# Shaping a minibinder for a metallo-beta-lactamase domain

The surface this binder covers is built from loops, where aromatic rings, prolines and other nonpolar side chains lie among a few polar and acidic ones. It belongs to a metallo-beta-lactamase domain-containing protein from the Terrabacteria group. The binder has 92 residues and meets it with two helices and the loop between them.

Target sequence: MYLTKHAHACVTFTDDDRTLLVDPGTFTPNAAELIAAADAVLVTHGHFDHFDGAALKAELDRRPDLPVYGPASVLAELGERGSRLVAVKNGDRVQAAGFDVAVHGEQHALIHVDIPLVDNVGYLVEGRVFHPGDSYAAPPAAVETLLLPTSGPWTKLGEAADFVRAVHPQRAIQIHELMLSDLGQNSYRMLLGENGLTGLALENLAWGDATDV

Starting binder: SMLPELLDMLYKATEVVEVAQDAAQTDDTSLDKDYIKILEAAMRLLEKVIADLEEIVANGTAEEVARAKNLIEDVKEAQVLTKKTKRMLESR

Predicted starting complex, target first:
Amino acid sequence: MYLTKHAHACVTFTDDDRTLLVDPGTFTPNAAELIAAADAVLVTHGHFDHFDGAALKAELDRRPDLPVYGPASVLAELGERGSRLVAVKNGDRVQAAGFDVAVHGEQHALIHVDIPLVDNVGYLVEGRVFHPGDSYAAPPAAVETLLLPTSGPWTKLGEAADFVRAVHPQRAIQIHELMLSDLGQNSYRMLLGENGLTGLALENLAWGDATDV
Amino acid sequence: SMLPELLDMLYKATEVVEVAQDAAQTDDTSLDKDYIKILEAAMRLLEKVIADLEEIVANGTAEEVARAKNLIEDVKEAQVLTKKTKRMLESR
């Protein structure tokens, strides 16, 4: 199975002829192209940087049978488009584009008490790769590869380090990086790296680069 | 109040513009086309923020209206910066 890193929180999983897309948001420059090529879409939560609703609606107009998985609150924003909108919640397991997906988590991380929390789920793909969305909540399952969010108003470096330690993965790959400069990403790579707070390298994949997972 | 949610959206849009500005200061042009699309998305987000702030101006409490009017001016300044950054990337 191949993981391809796109800008920000967006990734694709490919296995032979199948493509599973996660979090095609508005800060992913090629989101519309990725949606058009996807066999299924997973959405962690309804924030615009994870969920380009206009692009996804446009594709559902062309392909109403495209399966889309996400919290019920996210799917409600798509209206009554398509017969394959699948509401998911913490503890669910689904088959999406032929991939086995376990669902973990309930809420977005706290930004501030005055900003309402939204639903957020993470996805454990093939029992190996975990995409947490915007959360540092460790799933109650083994994780081989952790996709680690590093930027945004809800992130704190020490909480990211504790999340990596709690999950105890074999690999960590940066996602949600777009609000850090190259300098900031380099600092996070050192502090959240093998010689830093986690003892595990933080891998920075270039946008469009794939790795075997 | 809807206002704190709009501040989160504004923060995300402005941070992305600042990251694109930092990239524009380097000799590496390999992501210029990607950053141009990201800045276009940031512009659309800032337009949505203005539309939502105008709804608060029309329907909010006196305190909410006063804050929304000031934020509209800040968002317009962010739009100017976004257009300027996009122009820099397009011209190199």
């Amino acid at each position: 199975m191949y993981l391809t890193k796109h800008a920000h929180a967006c990734v694709t999983f490919t296995d032979d002829d199948r493509t599973l897309l996660v979090d095609p948001g508005t800060f992913t420059p090629n989101a519309a192209e990725l949606i058009a090529a996807a066999d299924a879409v997973l959405v962690t939560h309804g924030h615009f940087d994870h969920f380009d609703g206009a692009a996804l609606k446009a594709e559902l107009d062309r392909r109403p049978d495209l399966p889309v998985y996400g919290p019920a609150s996210v799917l409600a924003e798509l209206g009554e488009r398509g017969s394959r909108l699948v509401a998911v919640k913490n503890g669910d397991r689904v088959q999406a584009a032929g991939f086995d997906v376990a669902v973990h988590g309930e809420q977005h991380a706290l930004i501030h008490v005055d900003i309402p929390l939204v639903d957020n789920v993470g996805y454990l793909v093939e029992g190996r790769v975990f995409h947490p969305g915007d959360s540092y909540a460790a799933p109650p399952a083994a994780v081989e590869t952790l996709l680690l969010p590093t930027s945004g108003p809800w992130t704190k470096l020490g909480e990211a380090a504790d999340f990596v330690r709690a999950v105890h993965p074999q690999r960590a790959i940066q996602i949600h990086e777009l609000m850090l400069s190259d300098l900031g990403q380099n600092s996070y790579r050192m502090l959240l790296g093998e010689n830093g707070l986690t003892g595990l390298a933080l891998e920075n994949l270039a946008w469009g680069d794939a790795t075997d997972v | 109040s809807m206002l704190p949610e709009l501040l989160d959206m504004l923060y995300k849009a402005t941070e992305v513009v600042e990251v694109a500005q930092d990239a524009a200061q380097t000799d590496d042009t390999s992501l210029d086309k990607d950053y141009i699309k990201i800045l276009e998305a940031a512009m659309r987000l800032l337009e949505k923020v203005i539309a939502d702030l105008e709804e608060i101006v029309a329907n909010g409490t006196a305190e909410e209206v006063a804050r929304a009017k000031n934020l509209i001016e800040d968002v317009k300044e962010a739009q100017v910066l976004t257009k300027k950054t996009k122009r820099m990337l397009e011209s190199r």

Every structure and binding outcome here is computed by a prediction model, not measured. Each mutant is built on and compared with the current lead, initially the starting binder. Mutated residues belong to the binder, and the partners they touch belong to the target.

## D34V

Q: Asp34, on helix 2, rests against the target's Pro29 and Trp207. Does D34V impair binding?

A: Yes, predicted binding is severely impaired, and the lead stands. The binder cannot be placed reliably, so there are no new contacts to read. Valine's branched shape or missing charge may suit this helical site poorly.

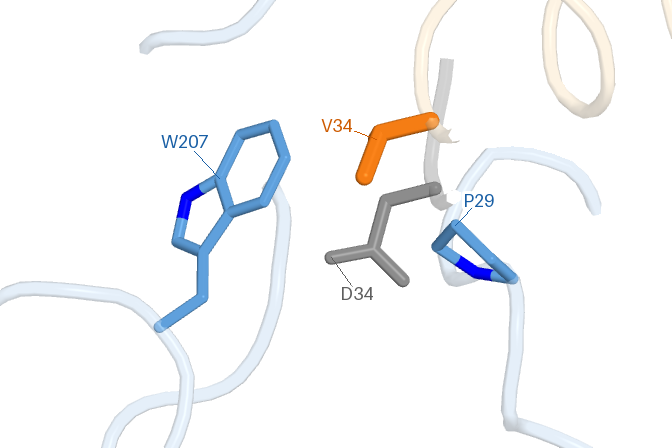
D34V beside Pro29 and Trp207, with the old side chain gray, the new one orange and target residues blue. The close-ups each come from a single predicted structure, whose polar contacts are dashed; only those that persist from model to model count as bonds in the text.

## Y11W+V19W

Q: On helix 1, Tyr11 touches Pro153, while Val19 meets Met179, Leu180 and Ser181. What's the verdict on Y11W+V19W?

A: Unfavorable: much weaker predicted binding. Trp11 reaches Gly152, Pro153 and Met179, while Trp19 keeps Ser181 but trades Met179 and Leu180 for Leu178. Either bulky ring could disturb the fit, and neither is kept.

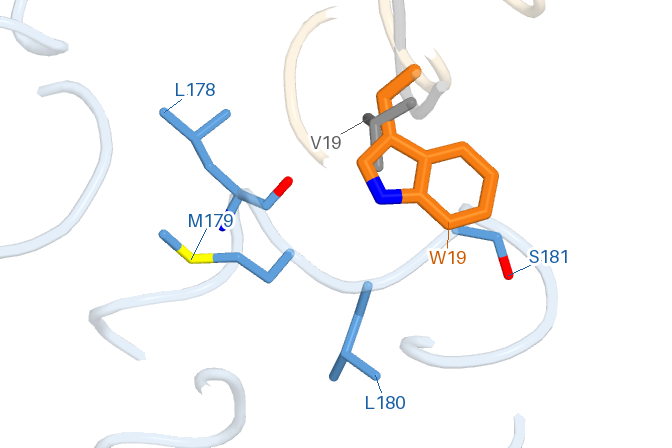
V19W with the target's Leu178, Met179, Leu180 and Ser181.

## K12R+D22Y

Q: Lys12, on helix 1, hydrogen-bonds to His47, forms a salt bridge with Asp49 and lies against Phe48, Pro153 and Met179. Farther along, Asp22 grazes Ser181. Would K12R+D22Y bind less well than the current lead?

A: No, it is predicted to bind about as well, and the lead stays. Arg12 keeps those partners and adds a salt bridge to Asp134, while Tyr22 settles against Ser181. Stripping water from the charges may cancel what their pairing gains.

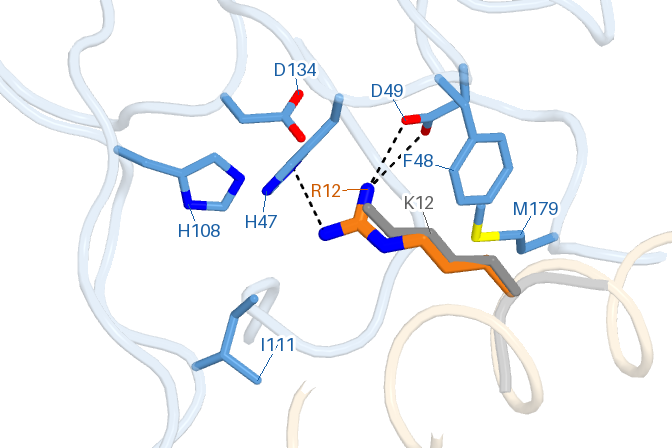
K12R among the target's His47, Phe48, Asp49, Asp134 and Met179.

## V19N+L45K

Q: Val19 covers Met179 through Ser181, and Leu45, on helix 2, touches Phe48. Does V19N+L45K impair binding?

A: No; modelled binding is left intact, though the pair is not adopted. Asn19 hydrogen-bonds to the backbone of Leu178 and Leu180, and Lys45 still touches Phe48, while the binder's Ala41 loses Thr26. Hydrogen bonds may replace valine's packing, and lysine's long carbon chain may stand in for leucine.

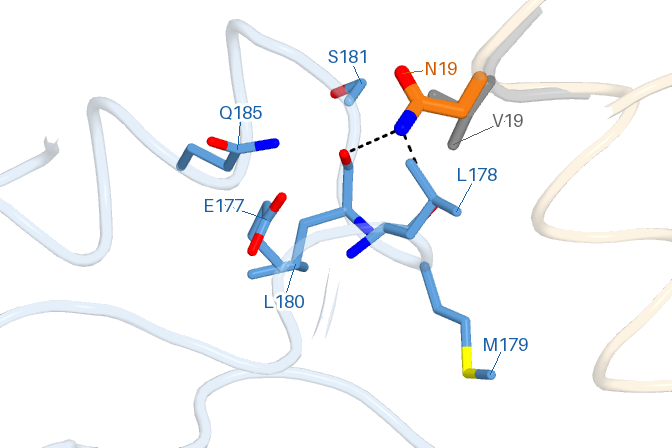
V19N near the target's Leu178, Met179, Leu180 and Ser181.

## M9L

Q: Met9, on helix 1, leans on Phe48. What's the verdict on M9L?

A: Indifferent: no real change is predicted, so methionine stays. Leucine touches the same ring, suggesting that either nonpolar side chain serves.

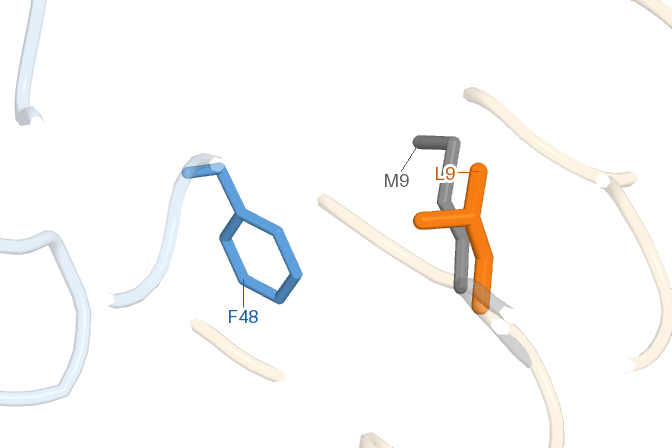
M9L beside the target's Phe48.

## E47K

Q: The binder's Glu47, on helix 2, has no lasting contact with the target. Would E47K bind less well?

A: No, about as well in the prediction, and it is set aside. Lys47 also finds no steady partner, which probably explains why reversing the charge matters so little.

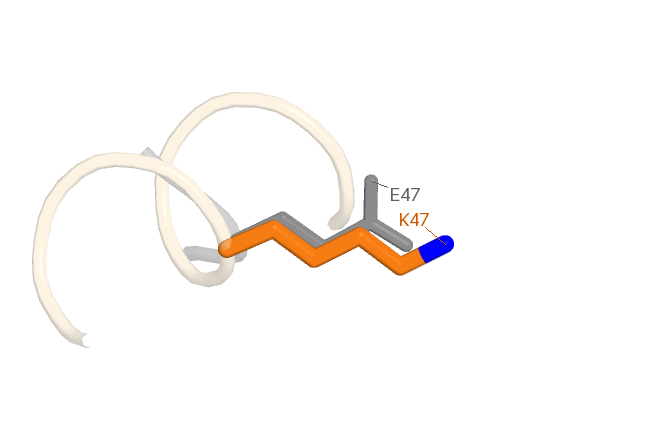
E47K, with no target residue near enough to draw.

## Y11M+V16L

Q: Tyr11 sits on Pro153, and Val16, also on helix 1, nestles against Phe27 and Leu178. Does Y11M+V16L impair binding?

A: Yes, predicted binding falls sharply, and both mutations are dropped. No dependable arrangement of the complex emerges. Losing tyrosine's ring, crowding by leucine or both could be responsible.

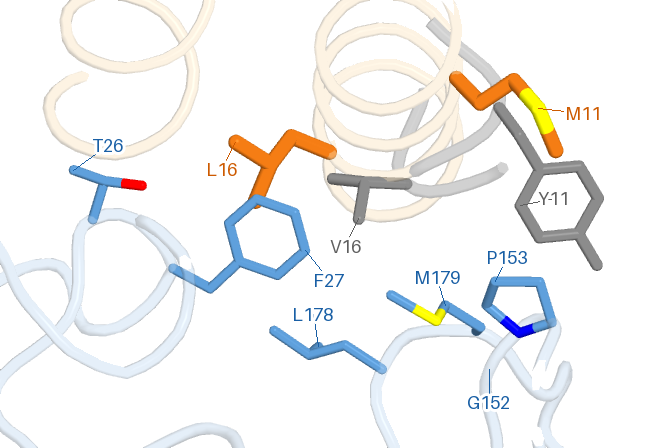
Y11M+V16L with the target's Phe27, Pro153, Leu178 and Met179.

## V16I+A41E

Q: Val16 meets Phe27 and Leu178, while Ala41, on helix 2, touches Thr26. What's the verdict on V16I+A41E?

A: Unfavorable: computed binding is far weaker, so the lead holds. Ile16 adds Met179, but the binder's Val19 loses Leu180. Glu41 touches Thr26 and Phe27 and brings its negative charge close to the target's Asp52. Repulsion and crowding are both plausible, and this pair cannot separate them.

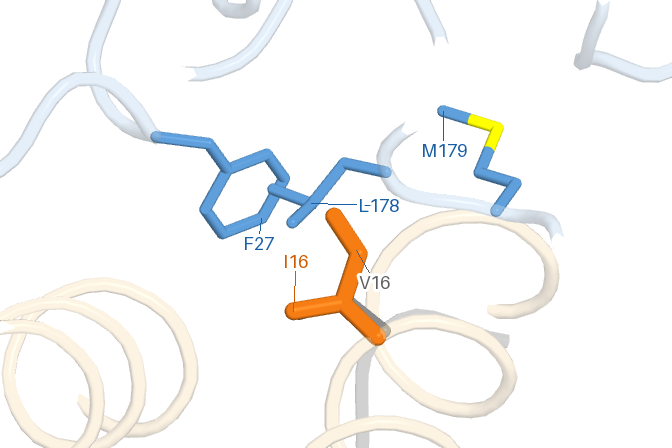
V16I against the target's Phe27, Leu178 and Met179.

## V16F+L45D

Q: Val16 lies against Phe27 and Leu178, and Leu45 against Phe48. Would V16F+L45D bind less well than the current lead?

A: Yes, far less well by prediction, and it is discarded. The binder's placement is too uncertain to show contacts. Phenylalanine may be too large, and aspartate offers little nonpolar surface to an aromatic ring.

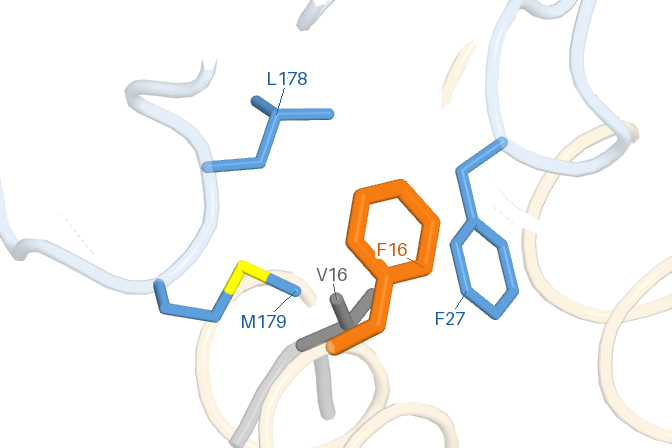
V16F with the target's Phe27, Leu178 and Met179.

## Y35S

Q: Tyr35, on helix 2, presses against Trp207. Does Y35S impair binding?

A: Yes, predicted binding is impaired, so tyrosine stays. Ser35 holds no steady contact, although the binder's Ala41 picks up Phe27. Serine is probably too short to replace the packing between aromatic rings.

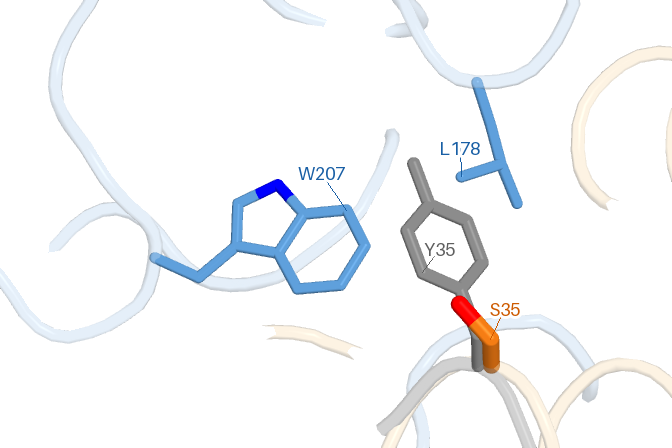
Y35S near the target's Leu178 and Trp207.

## K12T+D34I

Q: Lys12 bonds with His47 and Asp49 amid Phe48, Pro153 and Met179, while Asp34 touches Pro29 and Trp207. What's the verdict on K12T+D34I?

A: Unfavorable: much weaker binding is expected, and neither mutation is kept. The complex cannot be modelled with confidence. Isoleucine resembles the valine tried earlier at position 34, making it a suspect, but shortening Lys12 could also contribute.

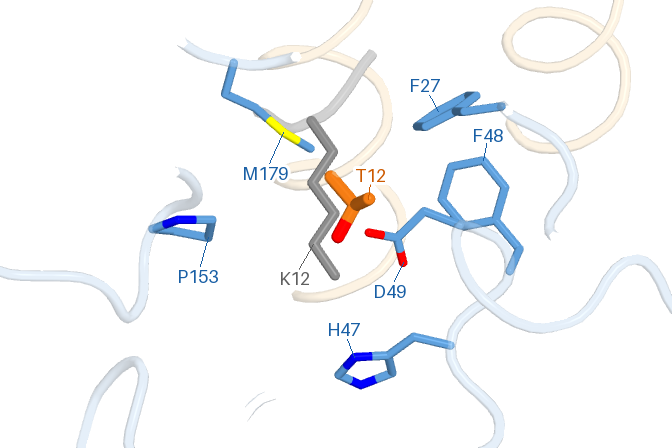
K12T among the target's His47, Phe48, Asp49, Pro153 and Met179.

## D8L

Q: Asp8, on helix 1, only brushes Ile111, Ile115 and Pro153. Would D8L bind less well?

A: No, it is predicted to bind better, and it becomes the current lead. Leu8 makes firm contact with Ile111. These nonpolar neighbors probably suit leucine better than a charged group that prefers water.

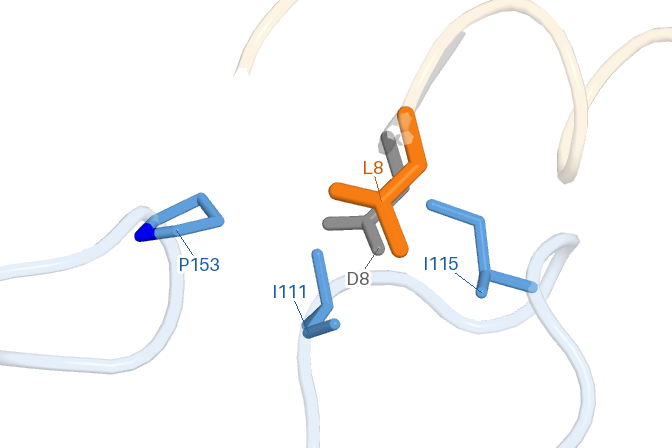
D8L beside the target's Ile111, Ile115 and Pro153.

## A13I+Q21N

Q: On helix 1, Ala13 just reaches Phe27, and Gln21 has no steady partner. Does A13I+Q21N impair binding?

A: No, it improves predicted binding, and both mutations join D8L in the current lead. Ile13 rests against Phe27 and Phe48, while Asn21 remains without a partner. Filling the space beside those rings is the likelier explanation, though neither mutation is tested alone.

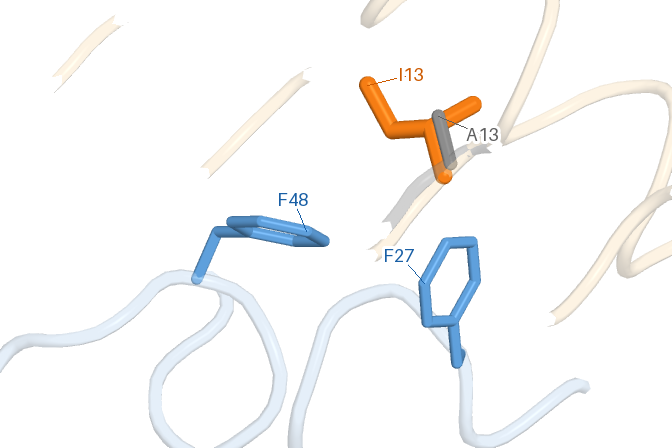
A13I with the target's Phe27 and Phe48.

## L31S

Q: Leu31, in the binder's connecting loop, touches Trp207. What's the verdict on L31S?

A: Indifferent: no real change in modelled binding, so leucine remains. Ser31 only skims Trp207. The binder's Asp34, Tyr35 and Ile38 may already cover that ring well enough.

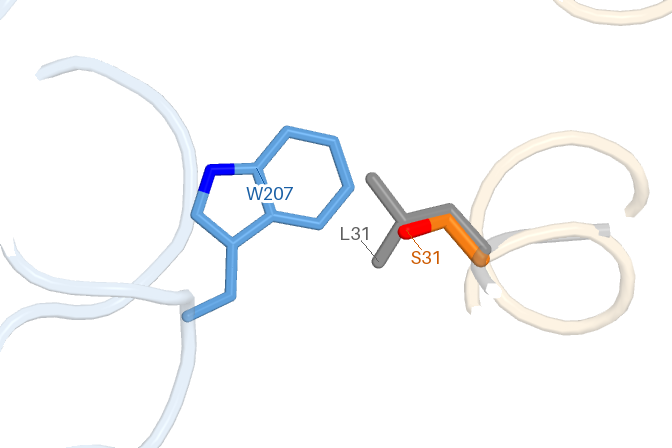
L31S beside the target's Trp207.

## V16Y

Q: In the current lead, Val16 fits against Phe27, Leu178 and Met179. Would V16Y bind less well?

A: Yes, far less well in the prediction, and valine stays. Tyr16 touches Phe27 and Leu178 and hydrogen-bonds to the Phe27 backbone. Elsewhere on the binder, Glu5 gains Pro116, but Ile13 loses Phe27, and Val19 loses Met179 and Leu180. The large ring seems to push helix 1 out of position, costing more than a hydrogen bond repays.

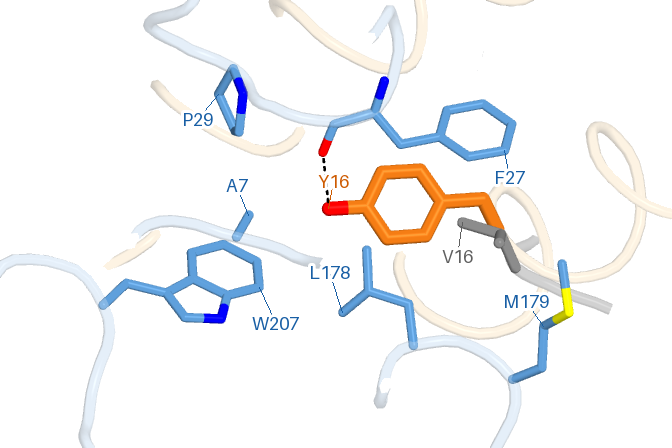
V16Y among the target's Phe27, Pro29, Leu178, Met179 and Trp207.

## K12M+K33D

Q: Lys12 hydrogen-bonds to His47, pairs with Asp49 and touches Phe48 and Met179. Lys33, on helix 2, makes no lasting contact. Does K12M+K33D impair binding?

A: No; predicted binding is left intact, and the lead is unchanged. Met12 gives up the polar bonds but lies against Phe48, Asp49 and Met179. The binder's Glu5 gains Pro116, and its Leu8 gains Ile115 and Pro153. Reach may matter more than charge at position 12, or the added contacts may compensate.

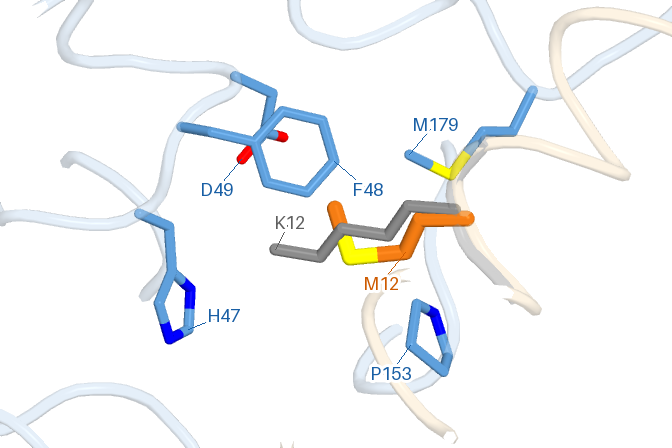
K12M with the target's His47, Phe48, Asp49, Pro153 and Met179.

## What this target wants

The best design in the series carries D8L+A13I+Q21N. It is predicted to bind far better than the starting binder, with a confidently modelled interface.

Final binder: SMLPELLLMLYKITEVVEVANDAAQTDDTSLDKDYIKILEAAMRLLEKVIADLEEIVANGTAEEVARAKNLIEDVKEAQVLTKKTKRMLESR

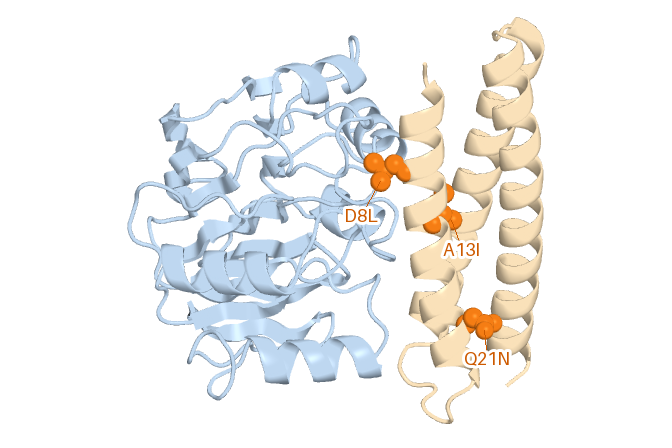
The final complex, with the target pale blue, the binder pale orange and the side chains of D8L+A13I+Q21N as orange spheres.

The predictions favor well-fitted nonpolar side chains along binder helix 1: leucine at 8 against the target's Ile111, methionine or leucine at 9 against Phe48, and probably isoleucine at 13 against Phe27 and Phe48. They favor valine at 16. Every mutant with something larger there fares much worse, although only tyrosine is tested alone. Judging from paired mutations, position 12 accepts a long side chain, whether lysine, arginine or methionine, and position 19 accepts compact valine or asparagine. Tyr11 is safest left in place.

On helix 2, they favor keeping Asp34 and Tyr35 against the target's Trp207. The binder's Ile38 spans Phe27, Pro29, Leu178 and Trp207, but is never varied. Position 45 appears to accept leucine or lysine beside Phe48.

The predictions argue against bulk at 16, valine or isoleucine at 34, and a short side chain at 35. Less certainly, they also discourage tryptophan at 11 or 19 and acidic residues at 41 or 45.